Q: Which surface of the target does this nanobody cover? The target is an RpiR family transcriptional regulator from Staphylococcus, possibly just one domain of it.

Target sequence: MVLDHLINENFEQLTENDLHIMSIIHQHIDEMTSMKIHDLSLLTHTSISTIHRLVKKLGFEGYSDFKFLFKNGKS

Starting nanobody: EVQLVESGGGLVQPGGSLRLSCAASGYNFLLLDMGWYRQAPGKGREFVAAISPKGRTDYADSVKGRFTISRDNSKNTVYLQMNSLRAEDTAVYYCAASDIFGEEPDYWGQGTQVTVSS

Backbone model:
């Protein structure tokens, strides 16, 4: 899975809060294509800026770029 | 689904030690909070210890200082080192996992019996 690859490759730099966000994304993979950043912020109990920082840490330009991974409903 | 397989239970004298192991599969181990629970005859299942992916631990007051939870992320395995065992530690011990940080366990192992008896 691409999401599993991102977690494994970046594990050392991911915080507990980052892993919390990634775990929630993993559980909602089929919904990610329609998931607005604000909705993910509410679902994870984290700030929008925290999600932006995570996405950039993973090597993406922004949240929309990151969401492209989930276009087929699989990661 | 997550599959959890415990091992290491047995019979031990008071004051003795045991080490429990739990092998996990079917999910990314780096996303799992792992824990141990126990159930004595005629009692409900009670929390013993938990460990996060980055190694943050929590313990029930009754086991602090005697039990140590640890994990080896390269082996997808969580451990419970039990020292200074007492008769009241006699129970079936269950490995548990949560696939959502901070929630109640979603997945359980079959349990392994620990008996502390002279």
């Amino acid at each position: 899975m691409v999401l599993d690859h991102l977690i494994n490759e970046n594990f050392e730099q991911l915080t507990e809060n980052d892993l919390h966000i990634m775990s929630i994304i993993h559980q909602h993979i089929d919904e990610m294509t329609s998931m607005k950043i604000h909705d993910l912020s509410l679902l994870t109990h984290t700030s929008i800026s925290t999600i932006h920082r995570l996405v950039k840490k993973l090597g993406f330009e922004g949240y929309s770029d990151f969401k492209f991974l989930f276009k087929n409903g699989k990661s | 689904e997550v599959q959890l397989v415990e091992s290491g239970g047995g019979l031990v004298q008071p004051g003795g030690s045991l080490r429990l192991s739990c092998a996990a599969s079917g999910y990314n181990f780096l996303l799992l909070d792992m824990g141990w629970y126990r159930q004595a005859p005629g009692k409900g299942r009670e929390f013993v210890a938990a460990i996060s992916p980055k190694g943050r631990t929590d313990y029930a007051d009754s086991v602090k200082g005697r039990f140590t939870i640890s994990r080896d992320n390269s082996k997808n395995t969580v451990y419970l080192q039990m020292n200074s065992l007492r008769a009241e530690d006699t129970a079936v011990y269950y490995c548990a996992a949560s696939d959502i940080f901070g929630e109640e366990p979603d997945y359980w192992g079959q349990g392994t019996q620990v008996t502390v008896s002279s």

A: It covers a mostly helical face, where the target's hydrophobic Ile7, Phe11 and Leu19 lie among polar residues such as Asp4, Glu16, Ser23, His26 and Gln27. The binder's CDR1 loop lies against Asp4, Ile7, Phe11 and His26, CDR2 against Phe11, Glu16 and Leu19, and CDR3 against His20, Ser23 and Gln27. Every structure and binding change here is a computed prediction, unconfirmed by measurement. Numbering is sequential along each chain, with no antibody scheme.

Q: Call the best design so far the template. Is Lys54Asn, in CDR2, predicted to hold the target more firmly than the template does?

A: No, the predicted hold is far less firm. The binder's Lys54 rests against the target's Phe11, Glu16 and Leu19 and hydrogen-bonds to the backbone of Phe11 and Leu14. Asparagine is probably too short to do both jobs, though the mutant yields no reliable pose to check.

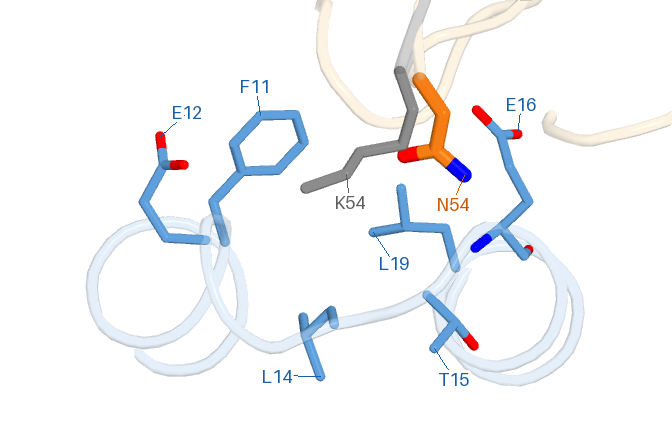
Lys54Asn laid onto the template's pose, with the old side chain gray, the new one orange, and target residues, including Phe11, Leu14, Glu16 and Leu19, blue. The close-ups each come from a single predicted structure, whose polar contacts are dashed; the text follows the consensus of the predictions, so the two can differ.

Q: Sort Lys54Phe into one of three predicted bins: stronger binder, weaker binder, or no change.

A: A much weaker binder, by prediction. Its placement on the target is uncertain. A phenyl ring offers hydrophobic surface, but it cannot donate lysine's hydrogen bonds and may be too bulky here.

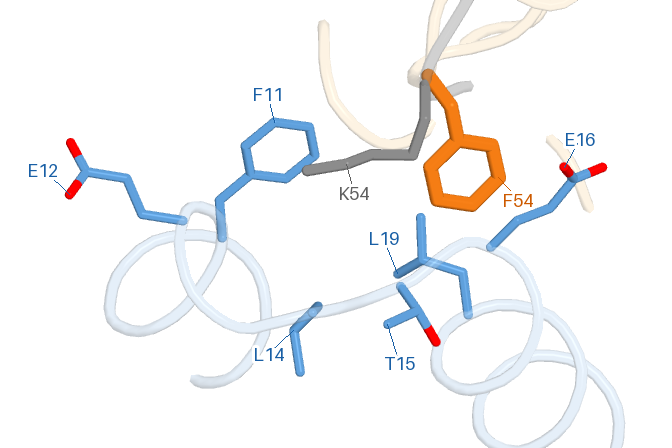
Lys54Phe with the target's Phe11, Leu14, Glu16 and Leu19.

Q: Is the mutant with Leu30Ile in CDR1 and Ser52Ala in CDR2 predicted to bind less well than the template?

A: Yes, far weaker binding is predicted. In the template, Leu30 sits against the target's Ile7, Asn8 and Phe11, and Ser52 hydrogen-bonds to the target's Glu16. Isoleucine branches closer to the backbone, and alanine lacks the hydroxyl. Either could matter, and there is no dependable pose to consult.

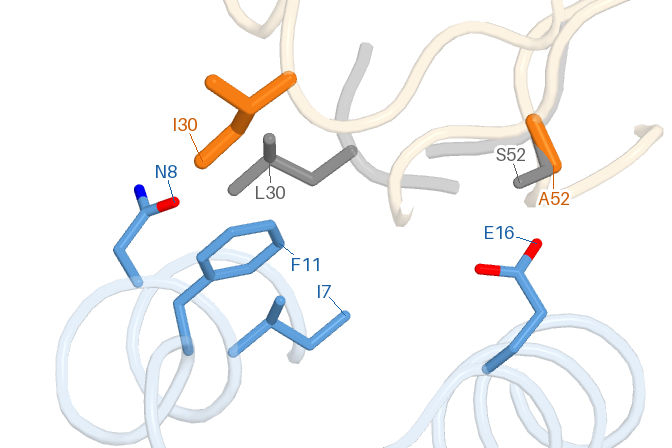
Leu30Ile and Ser52Ala with the target's Ile7, Asn8, Phe11 and Glu16.

Q: Give me a call on Leu30Ile paired with Asp99Glu in CDR3: keep, cut, or indifferent?

A: Cut; predicted binding worsens greatly. The binder's Asp99 hydrogen-bonds to the target's Gln27, and the longer glutamate may fit poorly, but the modelled complex is too uncertain to tell. Leu30Ile is a suspect in both pairs, though neither isolates it.

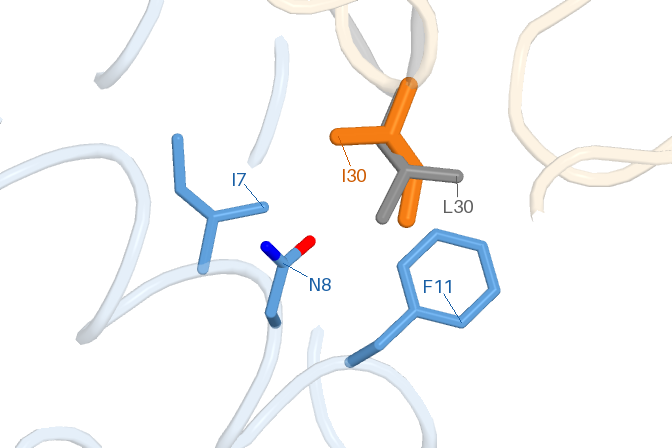
Leu30Ile with the target's Ile7, Asn8 and Phe11.

Q: I'm curious whether Leu30Glu alone is predicted to leave the target bound more firmly.

A: No, far less firmly, in the prediction. No trustworthy pose emerges. Putting a carboxylate against the target's Ile7 and Phe11 would likely strip water from a charge while giving up leucine's hydrophobic fit.

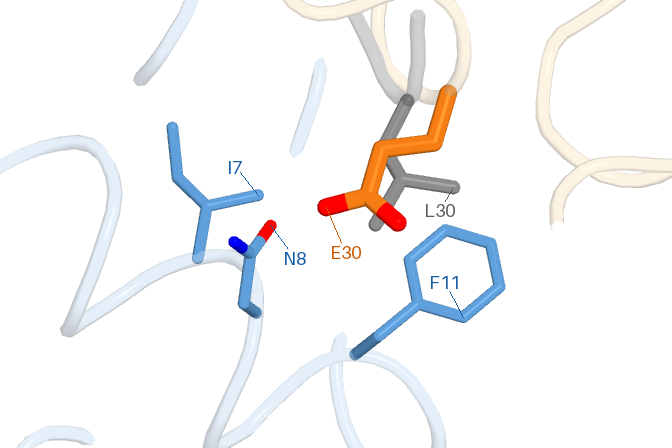
Leu30Glu laid onto the template's pose beside the target's Ile7, Asn8 and Phe11.

Q: Which bin takes Asp99Val: stronger, weaker, or no change?

A: Stronger, as predicted binding goes, so this mutant becomes the template. Aspartate bonds to the target's Ser23 through its backbone and to Gln27 through its side chain; valine reaches both through its backbone. The binder's Lys54 also gains a hydrogen bond to the backbone of the target's Glu12. The charge seems unnecessary, and a small neutral side chain may be easier to bury.

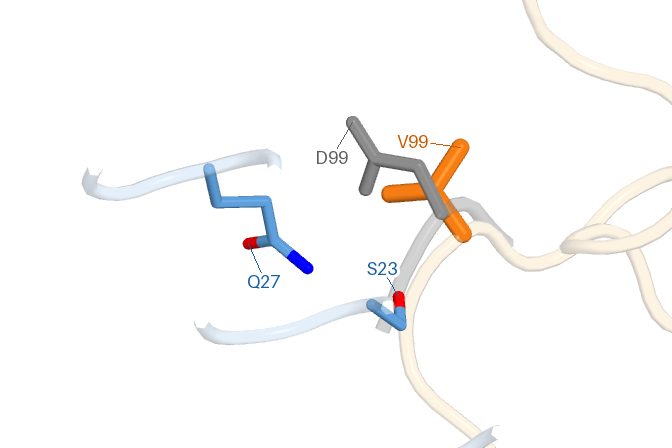
Asp99Val with the target's Ser23 and Gln27.

Q: Is Phe101Gly, also in CDR3, expected to bind less well?

A: No; better binding is expected, and the edit joins the template. Phenylalanine leans on the target's Leu19 and His20, whereas glycine only grazes His20. However, the binder's neighboring Ile100 now settles onto Leu19 and Ser23. Removing the ring may let the loop seat that isoleucine, apparently outweighing the lost hydrogen bonds from the binder's Tyr27 to His26 and from its Val99 backbone to Ser23.

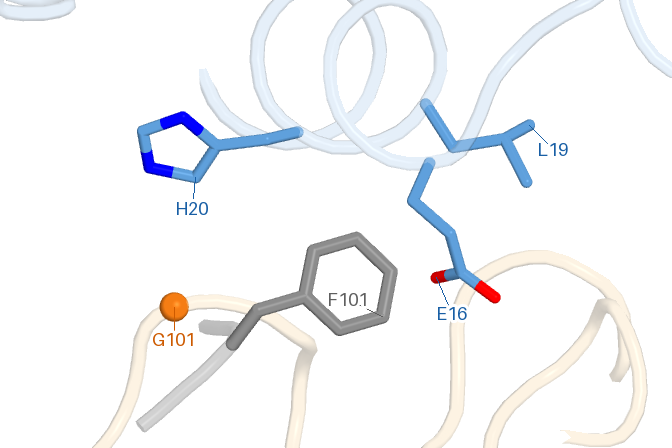
Phe101Gly with the target's Glu16, Leu19 and His20.

Q: Keep, cut, or indifferent on Asn28Ile in CDR1 with Pro53Gly in CDR2?

A: Cut; computed binding falls sharply. Isoleucine touches the target's Leu3, Asp4, Ile7 and His26 but gives up asparagine's hydrogen bond to Asp4. Glycine hardly reaches Phe11, where proline rests, and the binder's Lys54 loses its backbone bond to Glu16. Lost polar pairing or a looser CDR2 could be responsible; the edits cannot be separated here.

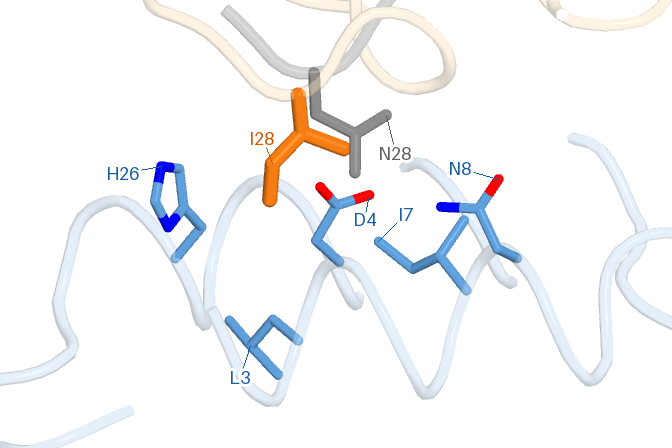
Asn28Ile with the target's Leu3, Asp4, Ile7 and His26.

Q: Does Leu31Val, in CDR1, leave the target more firmly bound, as modelled?

A: No, the modelled hold is much weaker. Leucine spans the target's Ile7, Ser23 and His26, while valine meets Leu19 and Ser23. The binder's Lys54 also comes off Leu19, and its Ile100 off Ser23. Leucine's extra reach probably helps position the loops together.

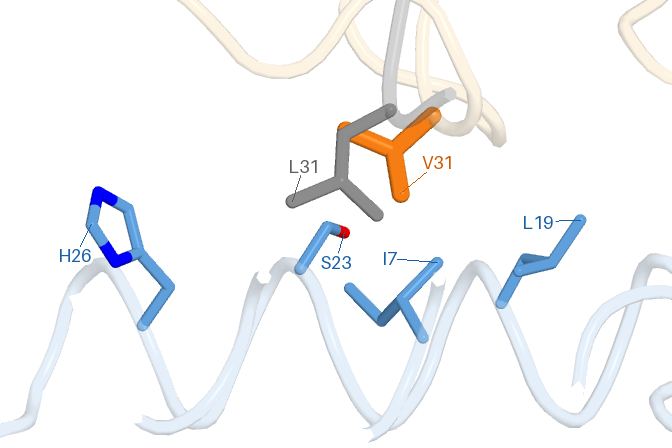
Leu31Val with the target's Ile7, Leu19, Ser23 and His26.

Q: Sort Arg56Ile, in CDR2: stronger, weaker, or unchanged?

A: Predicted weaker. Arginine only brushes the target's Glu16, while isoleucine presses against it, and the binder's Asp33 now sits close to that same acid. Removing a positive charge plausibly leaves their repulsion uncompensated. The binder's Ile100 also loses its packing against Ser23.

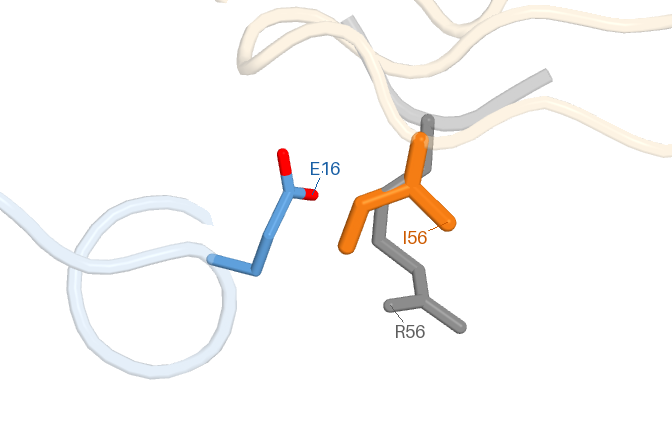
Arg56Ile with the target's Glu16.

Q: Is poorer binding expected from Pro53Leu with Arg56Gly?

A: Yes, much poorer binding is expected. Binder position 53 trades the target's Phe11 for Leu19, glycine at 56 makes no lasting contact, and the Lys54 backbone loses its bond to the target's Glu16. Removing a proline and adding a glycine could each make CDR2 floppier, so neither takes the blame alone.

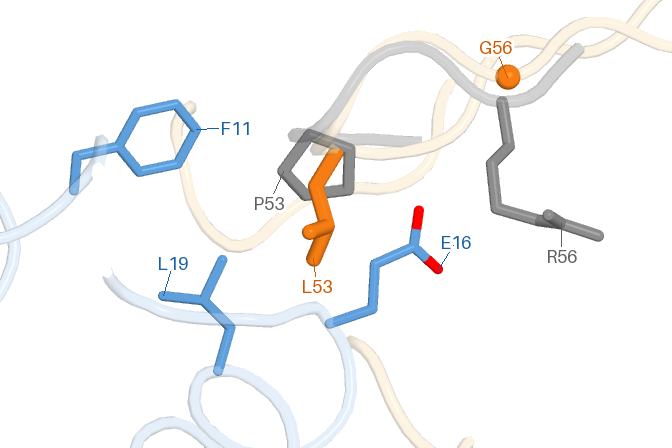
Pro53Leu and Arg56Gly with the target's Phe11, Glu16 and Leu19.

Q: What is your call on Gly102Ser with Glu103Thr, in CDR3: keep, cut, or indifferent?

A: Keep; predicted binding improves, and both enter the template. Neither position touches the target consistently, before or after, so direct contacts do not explain it. Elsewhere, the binder's Val99 gains packing against Gln27, while its Lys54 loses the backbone bond to Glu16. An indirect effect through loop shape or charge is possible, from either edit.

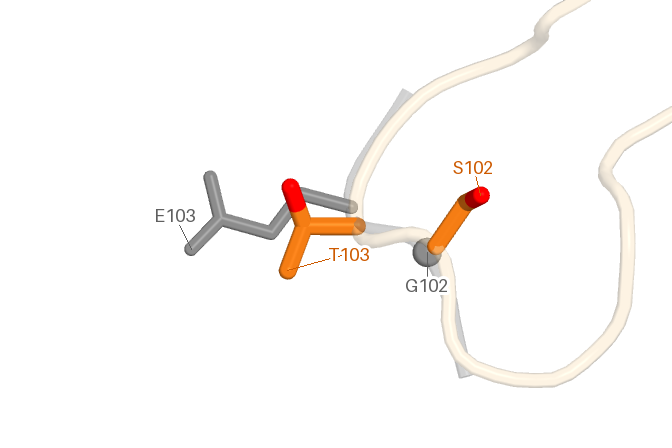
Gly102Ser and Glu103Thr, with no target residue near enough to draw.

Q: I'd like to know whether Asn28Thr is computed to hold the target more firmly than this template.

A: No, less firmly, according to the prediction. Threonine keeps the hydrogen bond and packing with the target's Asp4 and even adds a bond to His26, but the binder's Lys54 loses its bond to the Glu12 backbone. The local contacts do not account for the decline; a small shift felt in CDR2 might.

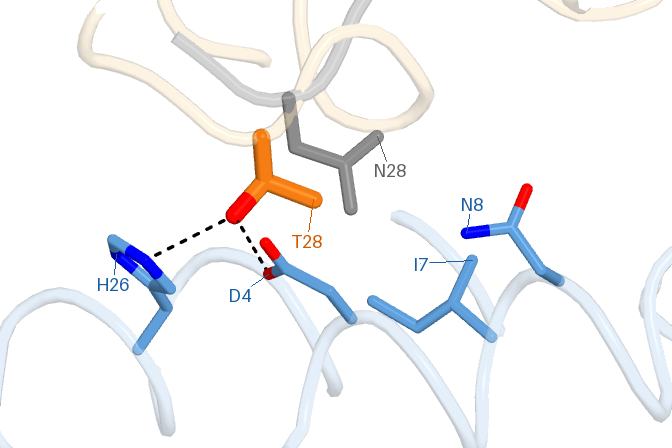
Asn28Thr with the target's Asp4, Ile7, Asn8 and His26.

Q: What is predicted for Pro53Val: stronger binder, weaker binder, or no change?

A: A weaker binder, as modelled. Proline lies against the target's Phe11 and Leu19, valine against Glu16 and Leu19. The binder's Arg56 gains a salt bridge to Glu16, but its Lys54 loses the bond to Glu12, Val99 the packing against Gln27, and Ile100 its backbone bond to Ser23. Proline seems to maintain a geometry worth more than the new ion pair.

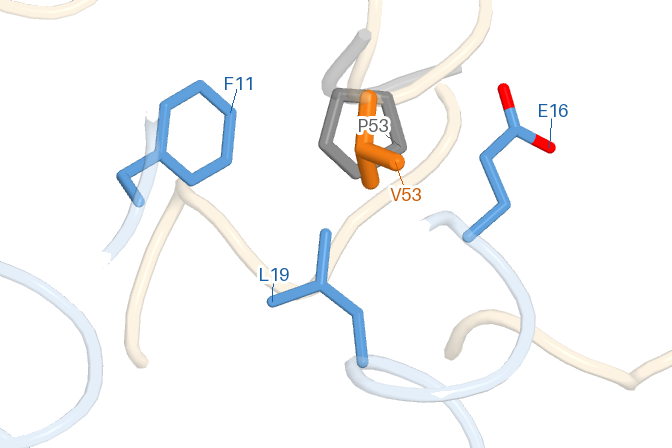
Pro53Val with the target's Phe11, Glu16 and Leu19.

Q: Is Ile100Val with Gly101Leu predicted to bind less well?

A: Yes, far weaker binding is predicted. Ile100 covers the target's Leu19, His20 and Ser23 and bonds to Ser23 through its backbone; valine merely skims Ser23. Leucine at 101 does reach His20. Bulk there may displace residue 100, as phenylalanine seems to, but shortening the isoleucine could matter as much.

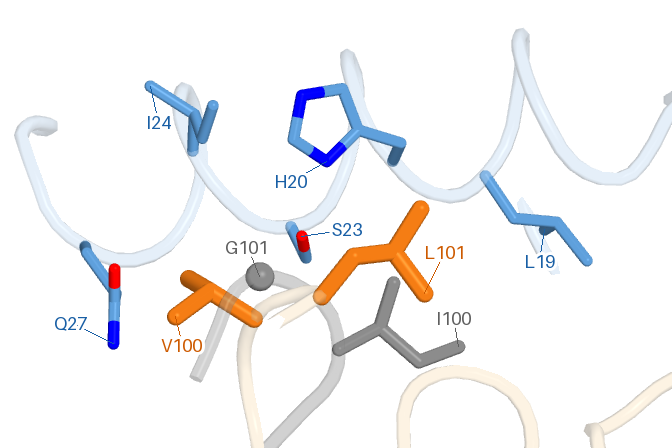
Ile100Val and Gly101Leu with the target's Leu19, His20, Ser23, Ile24 and Gln27.

Q: Give me a call on Pro53Phe with Lys54Tyr.

A: Cut; binding is predicted to worsen greatly. The template's Pro53 and Lys54 both fit against the target's Phe11 and Leu19, with lysine bonding to the nearby backbone. Two aromatic rings may crowd that site and forfeit those bonds, although the mutant has no convincing pose to show it.

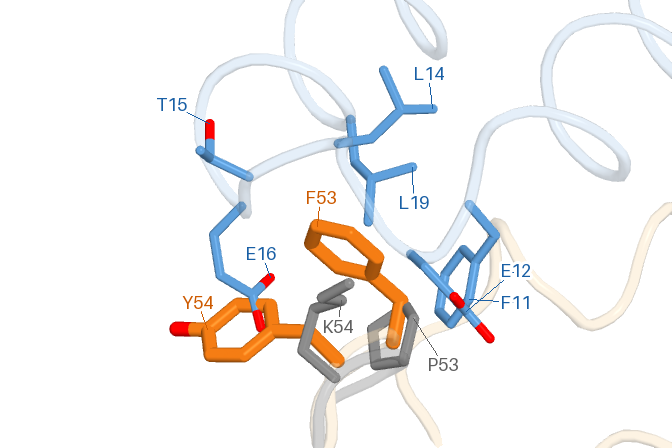
Pro53Phe and Lys54Tyr laid onto the template's pose near the target's Phe11, Glu12, Leu14, Glu16 and Leu19.

Q: Is Lys54Ile expected to leave the target bound more firmly?

A: No, the computed hold is weaker. Isoleucine still touches the target's Phe11 and Glu16, but loses Leu19 and the hydrogen bonds to the backbone of Phe11, Glu12 and Leu14. A new salt bridge from the binder's Arg56 to Glu16 does not compensate. Like asparagine and phenylalanine, isoleucine lacks what seems to matter here: a long, flexible stem ending in a charged donor.

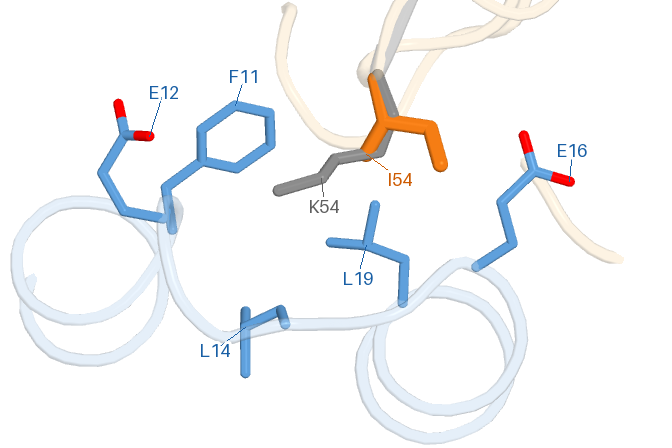
Lys54Ile with the target's Phe11, Glu12, Leu14, Glu16 and Leu19.

Q: Which design comes out best overall?

A: The template carrying Asp99Val, Phe101Gly, Gly102Ser and Glu103Thr, all in CDR3. It is predicted to bind far better than the starting nanobody, with a confidently modelled interface.

Its sequence: EVQLVESGGGLVQPGGSLRLSCAASGYNFLLLDMGWYRQAPGKGREFVAAISPKGRTDYADSVKGRFTISRDNSKNTVYLQMNSLRAEDTAVYYCAASVIGSTEPDYWGQGTQVTVSS

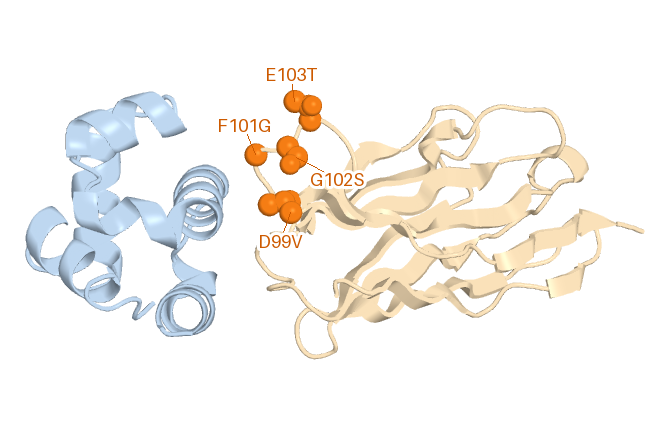
The whole final complex, with the target pale blue, the binder pale orange, and side chains that differ from the start as orange spheres.

Q: What does this target want from a binder?

A: In CDR2, the predictions favor Lys54, lying across the target's Phe11 and Leu19 and donating hydrogen bonds to its backbone, with a rigid Pro53 alongside. Near the target's Glu16, they favor keeping the positive Arg56; Ser52 supplies a hydrogen bond there, though its worth is not isolated.

In CDR1, they favor leucines at 30 and 31 over the target's Ile7 and its neighbors, and Asn28 paired with the target's Asp4. In CDR3, they favor neutral Val99 by the target's Gln27 and hydrophobic Ile100 on Leu19, His20 and Ser23, with Gly101 apparently leaving it room. Ser102 and Thr103 are favored as a pair, without steady contact.

They argue against an acid at binder position 30, a shorter side chain at 31, bulk at 101, and replacing Pro53 or Lys54. They also caution against judging an edit by one new hydrogen bond or salt bridge, since it can come with losses in another loop.